# Shaping a nanobody against 6-phosphogluconolactonase

The target is 6-phosphogluconolactonase from a protostome animal, an enzyme of the pentose phosphate pathway.

Target sequence: MSQPTLKIVEKVLGSKDELAKELAQLIERAAAEAIKDRGLFTIGLSGGSLIKFVCNEVPSITTDWSSWRLLLCDERMVPLTSPDSTLAAYIDGLVSATPLTQQQFLAVDTDKTAAEAATLYEQKIRELCGDSSASLPVLDLLLLGVGPDGHTASLFPGHPLLGEKTAWVAAITDSPKPPPSRVTLTLPVINSARCCVLALSGAEKADMIKRLRRERDSPVCADHLPASMVRPYNGELVWLLDAAAAAV

The starting binder is a 122-residue nanobody: QVQLVESGGGLVQAGGSLRLSCAASGLDFDFYNMGWFRQAPGKEREFVAAILWRGRTHYADSVKGRFTISRDNSKNTQYLQMNSLKPEDTAVYYCAATDDDDYYDESDYAYWGQGTQVTVSS

Folding the sequences together gives this model.
């Protein structure tokens, strides 16, 4: 039948504000398609600048909010009162501004050990996806950032977790960035999504983007940055850049 | 061009107070997490405090309860109020900015100020 093919779309927007508006329109379209076709919209969220892009523009879209199921692509093992909590930031900025409820999030149980939390989070994702015969979930949309070292989610350059092939969720207790304990979606899960968005903004990302473009154009190898390993098997990859980041 | 400019450093007696300011230009201040680091002579630069874009704060244990970080987005400025100063607080204090949600380590920050000297005499 068909072979997996990667569809890559790169969009360069004039500013961070224009990037955020384009992201919100992409989310609105992905949600409408998922709800029409499957009755639910599953979206994975990340920290960093994506929190502001999402919280500033997504509240103004038109969608059936009750059909949304939200998860985090990664999370720090910290309480909601910590400034390090990604969930807390989305409760403060997205839930407060929309009909969404906190119960629509598949939360990481941060009061457990990282290993226990990873097991429980994977179980929540399995229950959401409903297909016990599937070896990997198919999430509708994942929003991913890229750190200054090229990491995405909590998948860091050179870390053994980049070689994970079967687990959906993994615990990390040796993150090179504090806090050291985190839970992350694995590359197999990220690459099983229908659409992944990588968002990069600011002039400080320009050299990183040059490297990511070179790596995108070649087969994945062990010394590639984790962000360039995001290559949906049967889906779409969208790079959203502002003009400052895209300066080539 | 991004610039971060610290001010408010100086000489103060132990137990005294100083307020540092950092004025930012050339970046969209509201999108950035802001931090303060310090470096004593012969020591590594160390984290002091951060204020995230939504106002959440974090402090190094050595300054918690004595220092307060704040920001005024209308002035593109962050502040560090330093109370109950001790001789071991003597250092060059640096303003830094990142849009990353990792903010504890100097490698997490893309932009840096030139630093302002704080000297605490006994």

Numbering is sequential along each chain and follows no antibody scheme. The site on the target combines helical residues such as Lys16, Lys52 and Glu204, the strand residues Arg76 and Arg182, and loops carrying Pro83, Asp84, Lys177 and Pro178.

All structures and binding effects described here come from computation, and none has been measured. Each candidate carries substitutions in the binder and is compared with the incumbent, the best design so far.

## Around the target's Pro83 and Asp84

Predicted affinity for the p.His58Ala variant goes up, and it becomes the incumbent. In CDR2, histidine rests against target Pro83, whereas alanine only grazes it. The ring appears dispensable, though the contacts do not explain the gain.

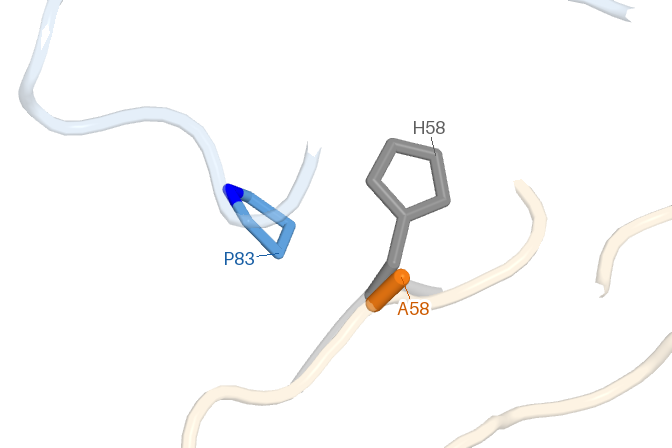
The p.His58Ala substitution beside target Pro83, with the old side chain gray, the new one orange and target residues blue. These views use one predicted model apiece and draw its polar contacts as dashes; the text follows the consensus of the predictions, so the two can differ.

With p.Tyr104Asp, the modelled affinity falls sharply. This CDR3 tyrosine hydrogen-bonds to target Asp84 and lies against both it and Pro178. Aspartate keeps only the proline contact, and binder Arg56 loses its salt bridge to target Asp92. Replacing a hydrogen-bond donor with a negative charge near Asp84 is a likely cause.

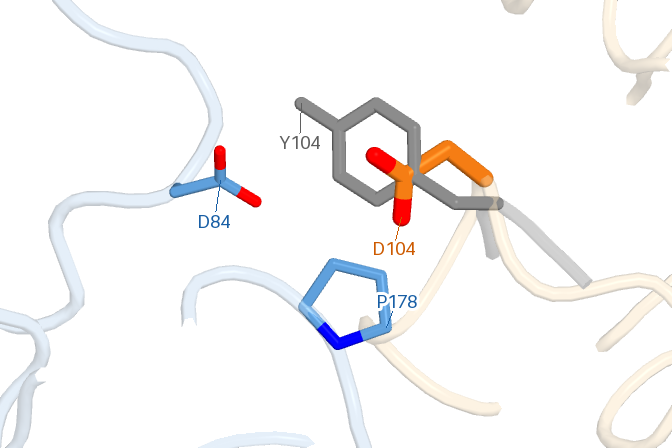
The p.Tyr104Asp substitution with target Asp84 and Pro178.

## Beside the target's Gly47 and Arg76

With p.Asp101Glu, the binder likely ranks below the incumbent. In CDR3, aspartate sits against target Gly47 and Gly48, hydrogen-bonding to the Gly48 backbone and, through its own backbone, to Arg76. The longer glutamate forms a salt bridge with Arg76 but also approaches target Asp74, whose repulsion may outweigh it.

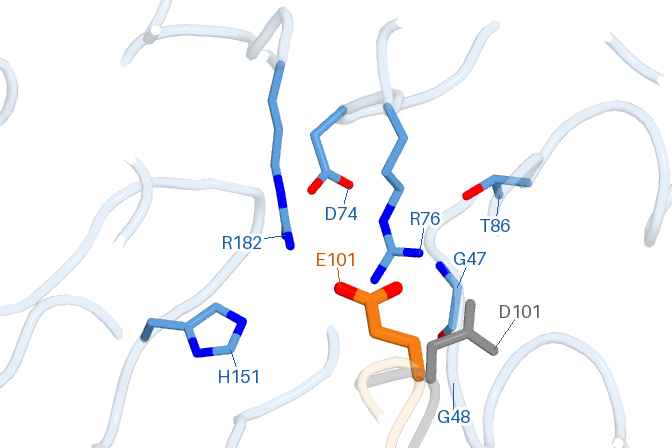
The p.Asp101Glu substitution with target Gly47, Gly48, Asp74 and Arg76.

Carrying p.Asp101Ala instead, the binder is predicted to bind more readily, and this substitution is kept. Alanine gives up the Gly48 contacts but retains the Gly47 contact and the backbone bond to Arg76. Binder Ser107 also gains a hydrogen bond to target Lys177. Together, the two variants suggest that a small, uncharged side chain suits this spot.

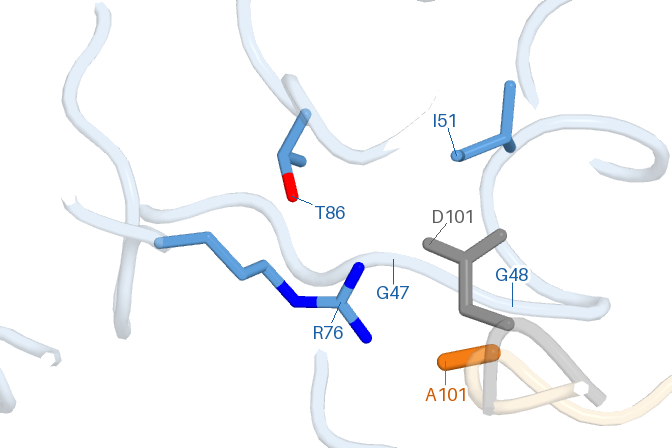
The p.Asp101Ala substitution with target Gly47, Gly48 and Arg76.

## The target's lysines and neighboring loops

Variant p.Tyr32Trp is predicted to be strongly affinity-lowering. The CDR1 tyrosine leans on target Lys16, but tryptophan yields no reliable model of the complex. The larger ring may not fit, although there is no dependable structure to confirm this.

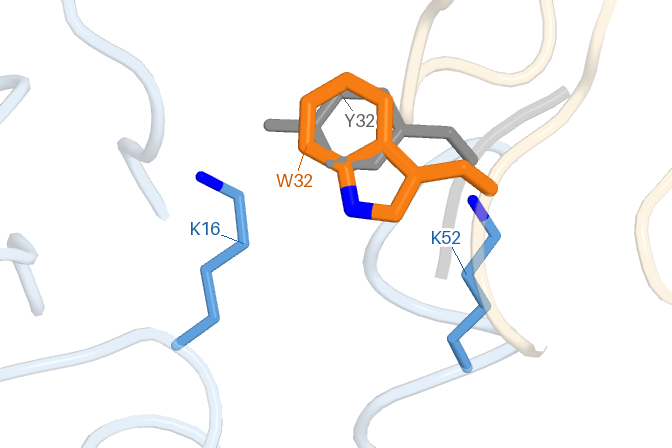
The p.Tyr32Trp substitution with target Lys16 and Lys52.

In computed binding, p.Phe31Tyr/p.Asp102Asn underperforms the incumbent by a wide margin. In CDR1, tyrosine keeps most of phenylalanine's contacts and adds a hydrogen bond to target Asp17. In CDR3, asparagine forfeits aspartate's salt bridges to target Arg76 and Arg182, while several CDR2 contacts also disappear. The lost charge is a plausible cause, but neither substitution is tested alone.

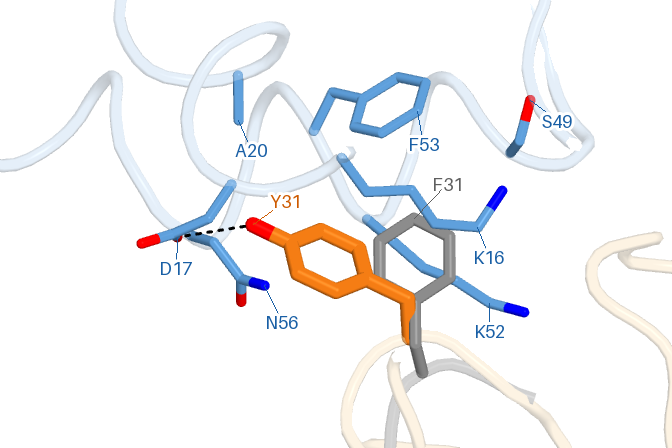
The p.Phe31Tyr substitution with target Lys16, Asp17, Lys52 and Phe53.

Predicted affinity for p.Asp105Leu goes up, making it the incumbent. This CDR3 aspartate only skims target Pro176, Lys177 and Pro178, whereas leucine settles against the last two. The proline ring and the hydrocarbon stem of lysine offer a nonpolar surface, and covering it may more than offset the loss of binder Ser107's hydrogen bond to Lys177.

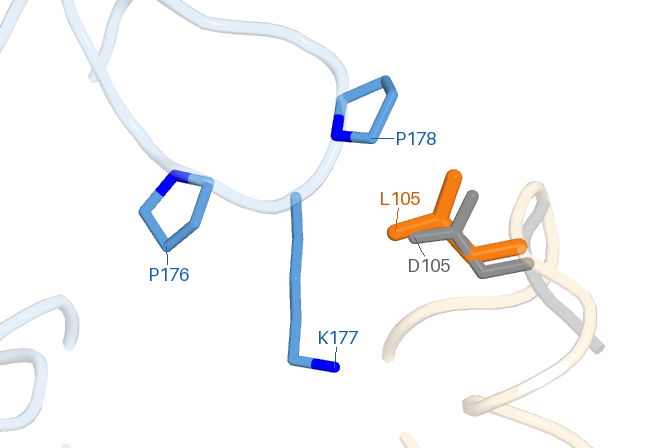
The p.Asp105Leu substitution with target Pro176, Lys177 and Pro178.

With p.Asp100Gly, expected affinity falls steeply. The CDR3 aspartate forms a salt bridge with target Lys205, and the glycine variant has no trustworthy bound structure. Glycine both removes that pairing and allows more backbone motion, so this candidate cannot show which matters.

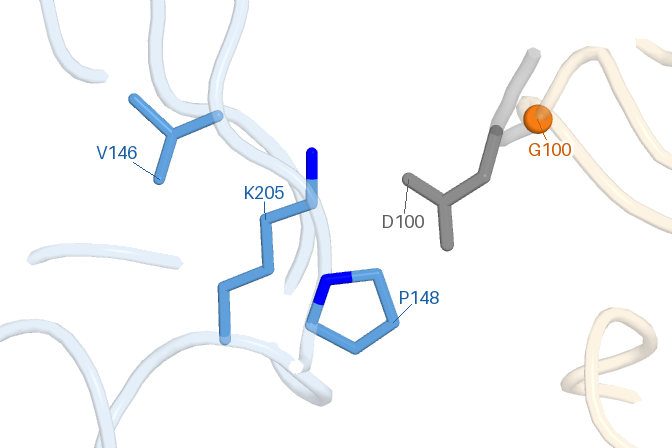
The p.Asp100Gly substitution with target Val146, Pro148 and Lys205.

With p.Phe31Met, the binder likely ranks alongside the incumbent, which stays in place. Phenylalanine touches target Lys16, Ser49, Lys52 and Phe53. Methionine keeps the last two contacts and the backbone hydrogen bond to Lys52, while binder Asp99 gains a salt bridge to Lys16. An aromatic ring seems unnecessary here.

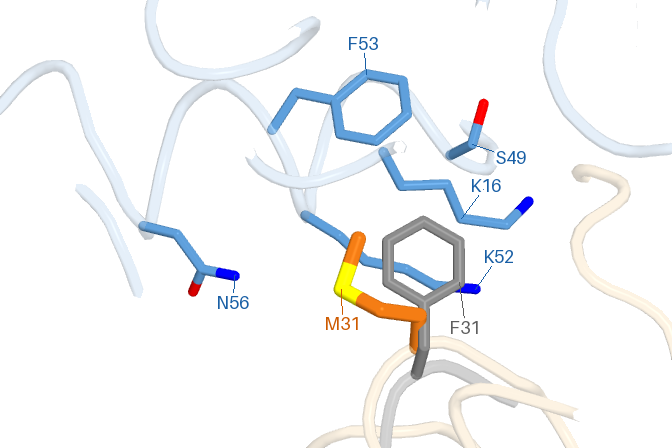
The p.Phe31Met substitution with target Lys16, Ser49, Lys52 and Phe53.

## The far end of CDR3

Carrying p.Ser107Ala, the binder is predicted to bind much as before, and the substitution is not retained. Serine and alanine both merely brush target Pro148, so the hydroxyl appears to contribute little in this incumbent.

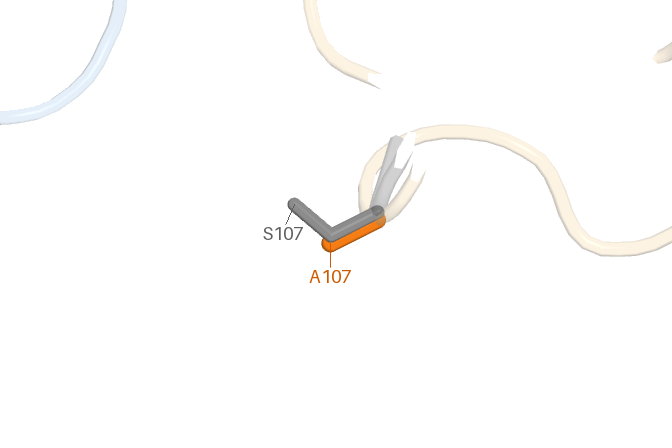
The p.Ser107Ala substitution, with no target residue close enough to be drawn.

Variant p.Tyr111Glu is computed to be markedly affinity-lowering. Tyrosine hydrogen-bonds to target Glu204, while glutamate makes no lasting contact with the target. The substitution removes a donor and probably adds repulsion between two carboxylates.

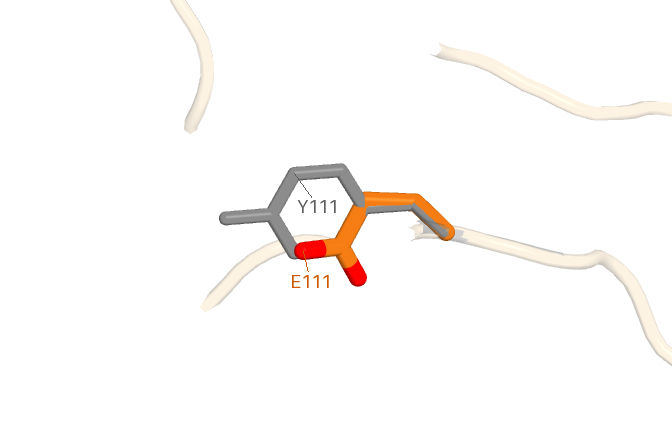
The p.Tyr111Glu substitution, with the old binder laid onto the new pose and no target residue close enough to be drawn.

The predicted binding of p.Asp108Gln falls far short of the incumbent's. Aspartate pairs with target Lys177, and with glutamine no convincing bound arrangement emerges. Glutamine is still polar, but it is neutral and longer, which suggests that the charge or reach of aspartate matters.

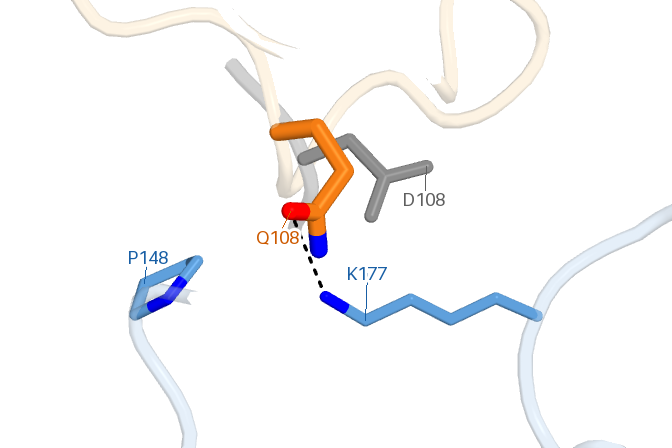
The p.Asp108Gln substitution with target Pro148 and Lys177.

Predicted affinity for p.Tyr111Arg stays about the same, so tyrosine remains. Arginine replaces the hydrogen bond to target Glu204 with a salt bridge. Set beside the glutamate variant, this suggests that the position needs a partner for the target's carboxylate, whether neutral or positive.

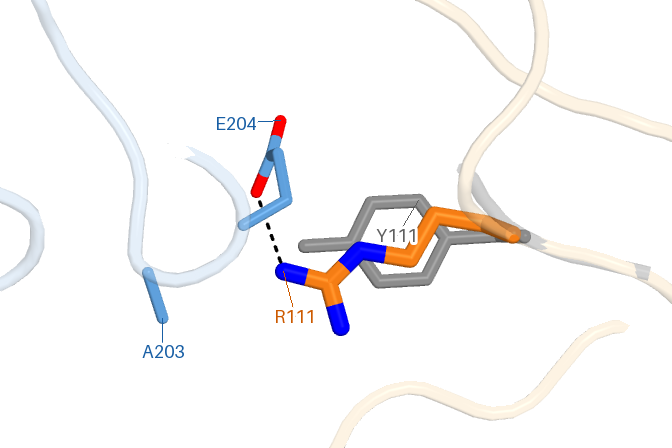
The p.Tyr111Arg substitution with target Ala203 and Glu204.

With p.Leu105Gln, modelled affinity stays roughly where it was, and leucine is retained. Glutamine loses the contact with target Lys177, keeps Pro178 and hydrogen-bonds to the Pro176 backbone. A purely nonpolar side chain is therefore not required. What leucine and glutamine share, compared with aspartate, is neutrality and enough reach to lie against Pro178.

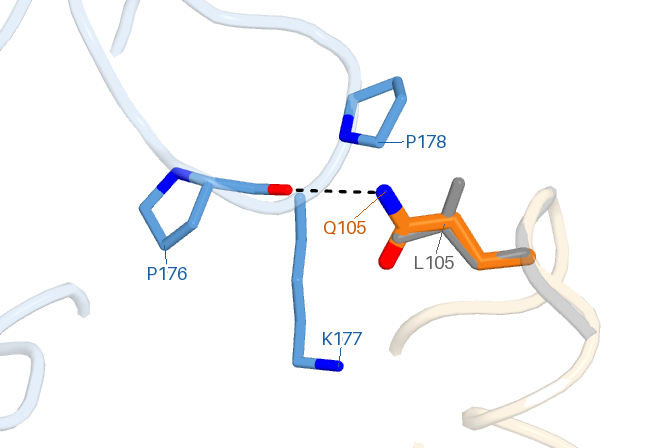
The p.Leu105Gln substitution with target Pro176, Lys177 and Pro178.

## Across the three binding loops

With p.Phe31Asp, the binder likely ranks level with the incumbent, which is unchanged. Aspartate gives up most of the ring's contacts but forms a salt bridge with target Lys52, while binder Tyr32 and Asp99 gain polar interactions with target Lys16. Charge pairing apparently compensates for lost packing among these lysines.

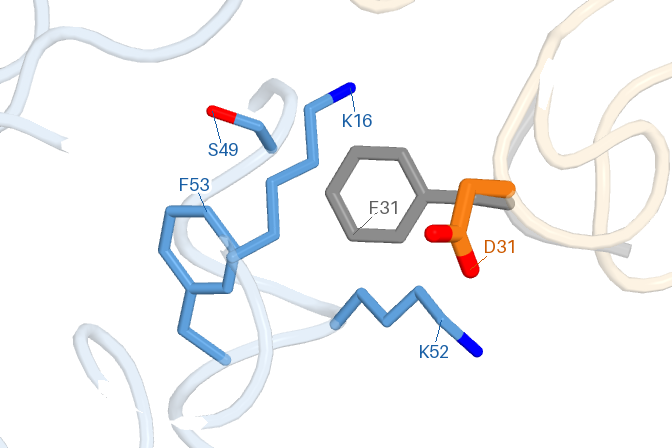
The p.Phe31Asp substitution with target Lys16, Ser49, Lys52 and Phe53.

Carrying p.Ser107Met, the binder is expected to bind about as readily as before, so serine stays. Methionine reaches target Pro148 and Asp149, where serine only grazes the proline. Added contact does not necessarily improve a design.

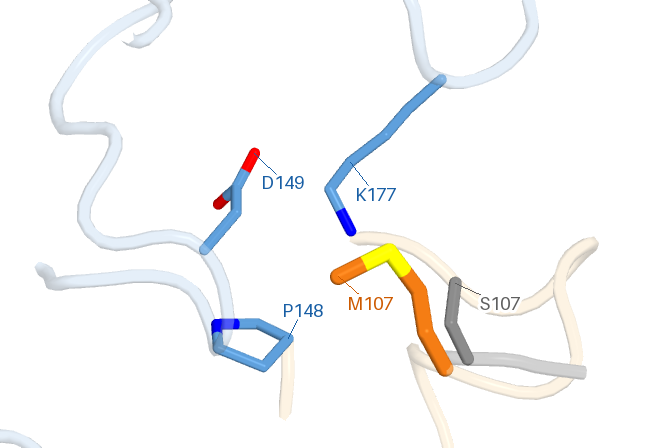
The p.Ser107Met substitution with target Pro148, Asp149 and Lys177.

Variant p.Arg54Met/p.Asp100Ser is predicted to be affinity-enhancing and becomes the incumbent. In CDR2, arginine lies just within reach of target Asp92 and Gly93, and methionine is similarly marginal near Ile51 and Ala89. Serine gives up the salt bridge to target Lys205 and only skims Gly48 and Pro148. Elsewhere, binder Asp28 gains a salt bridge to target Lys16 and binder Tyr32 meets Glu204, while binder Phe31 loses some contacts.

Neither substitution can be credited alone. Still, Asp100 is dispensable in this combination, perhaps because binder Asp99 now pairs with Lys205. The earlier glycine result may therefore reflect loop flexibility more than lost charge.

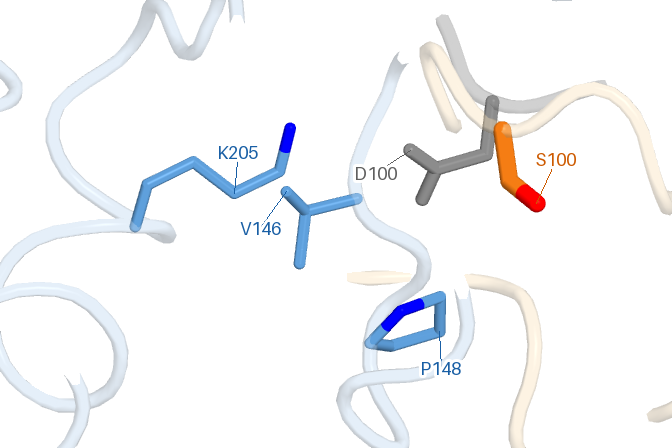
The p.Asp100Ser substitution with target Val146, Pro148 and Lys205.

## What the target wants

The best design carries p.Arg54Met/p.His58Ala/p.Asp100Ser/p.Asp101Ala/p.Asp105Leu. It is predicted to bind far better than the starting nanobody, and its interface is modelled with confidence.

Final sequence: QVQLVESGGGLVQAGGSLRLSCAASGLDFDFYNMGWFRQAPGKEREFVAAILWMGRTAYADSVKGRFTISRDNSKNTQYLQMNSLKPEDTAVYYCAATDSADYYLESDYAYWGQGTQVTVSS

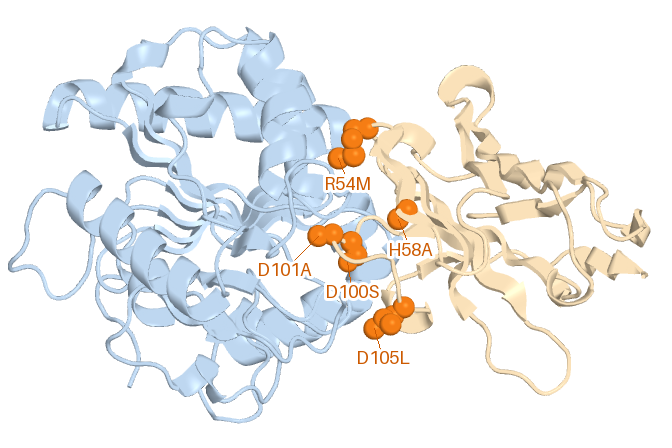
The whole final complex, with the target pale blue, the binder pale orange and side chains that differ from the start shown as orange spheres.

The predictions favor acidic residues that meet the target's positive charges: binder Asp108 at Lys177 and, less certainly, Asp102 at Arg76 and Arg182. Facing the target's acids, they favor hydrogen-bond donors: binder Tyr104 at Asp84, and tyrosine or arginine at position 111 opposite Glu204. Binder Trp53, Arg56 and Tyr103 also contribute contacts, but their importance is untested.

Elsewhere on the binder, the predictions favor alanine at 58 and 101, an uncharged residue such as leucine or glutamine at 105, tyrosine at 32, and Met54 together with Ser100. Position 31 accepts phenylalanine, methionine or aspartate, and 107 accepts serine, alanine or methionine. The predictions argue against tryptophan at 32, glycine at 100, glutamine at 108, and acidic side chains at 101, 104 and 111, where the target has carboxylates of its own nearby.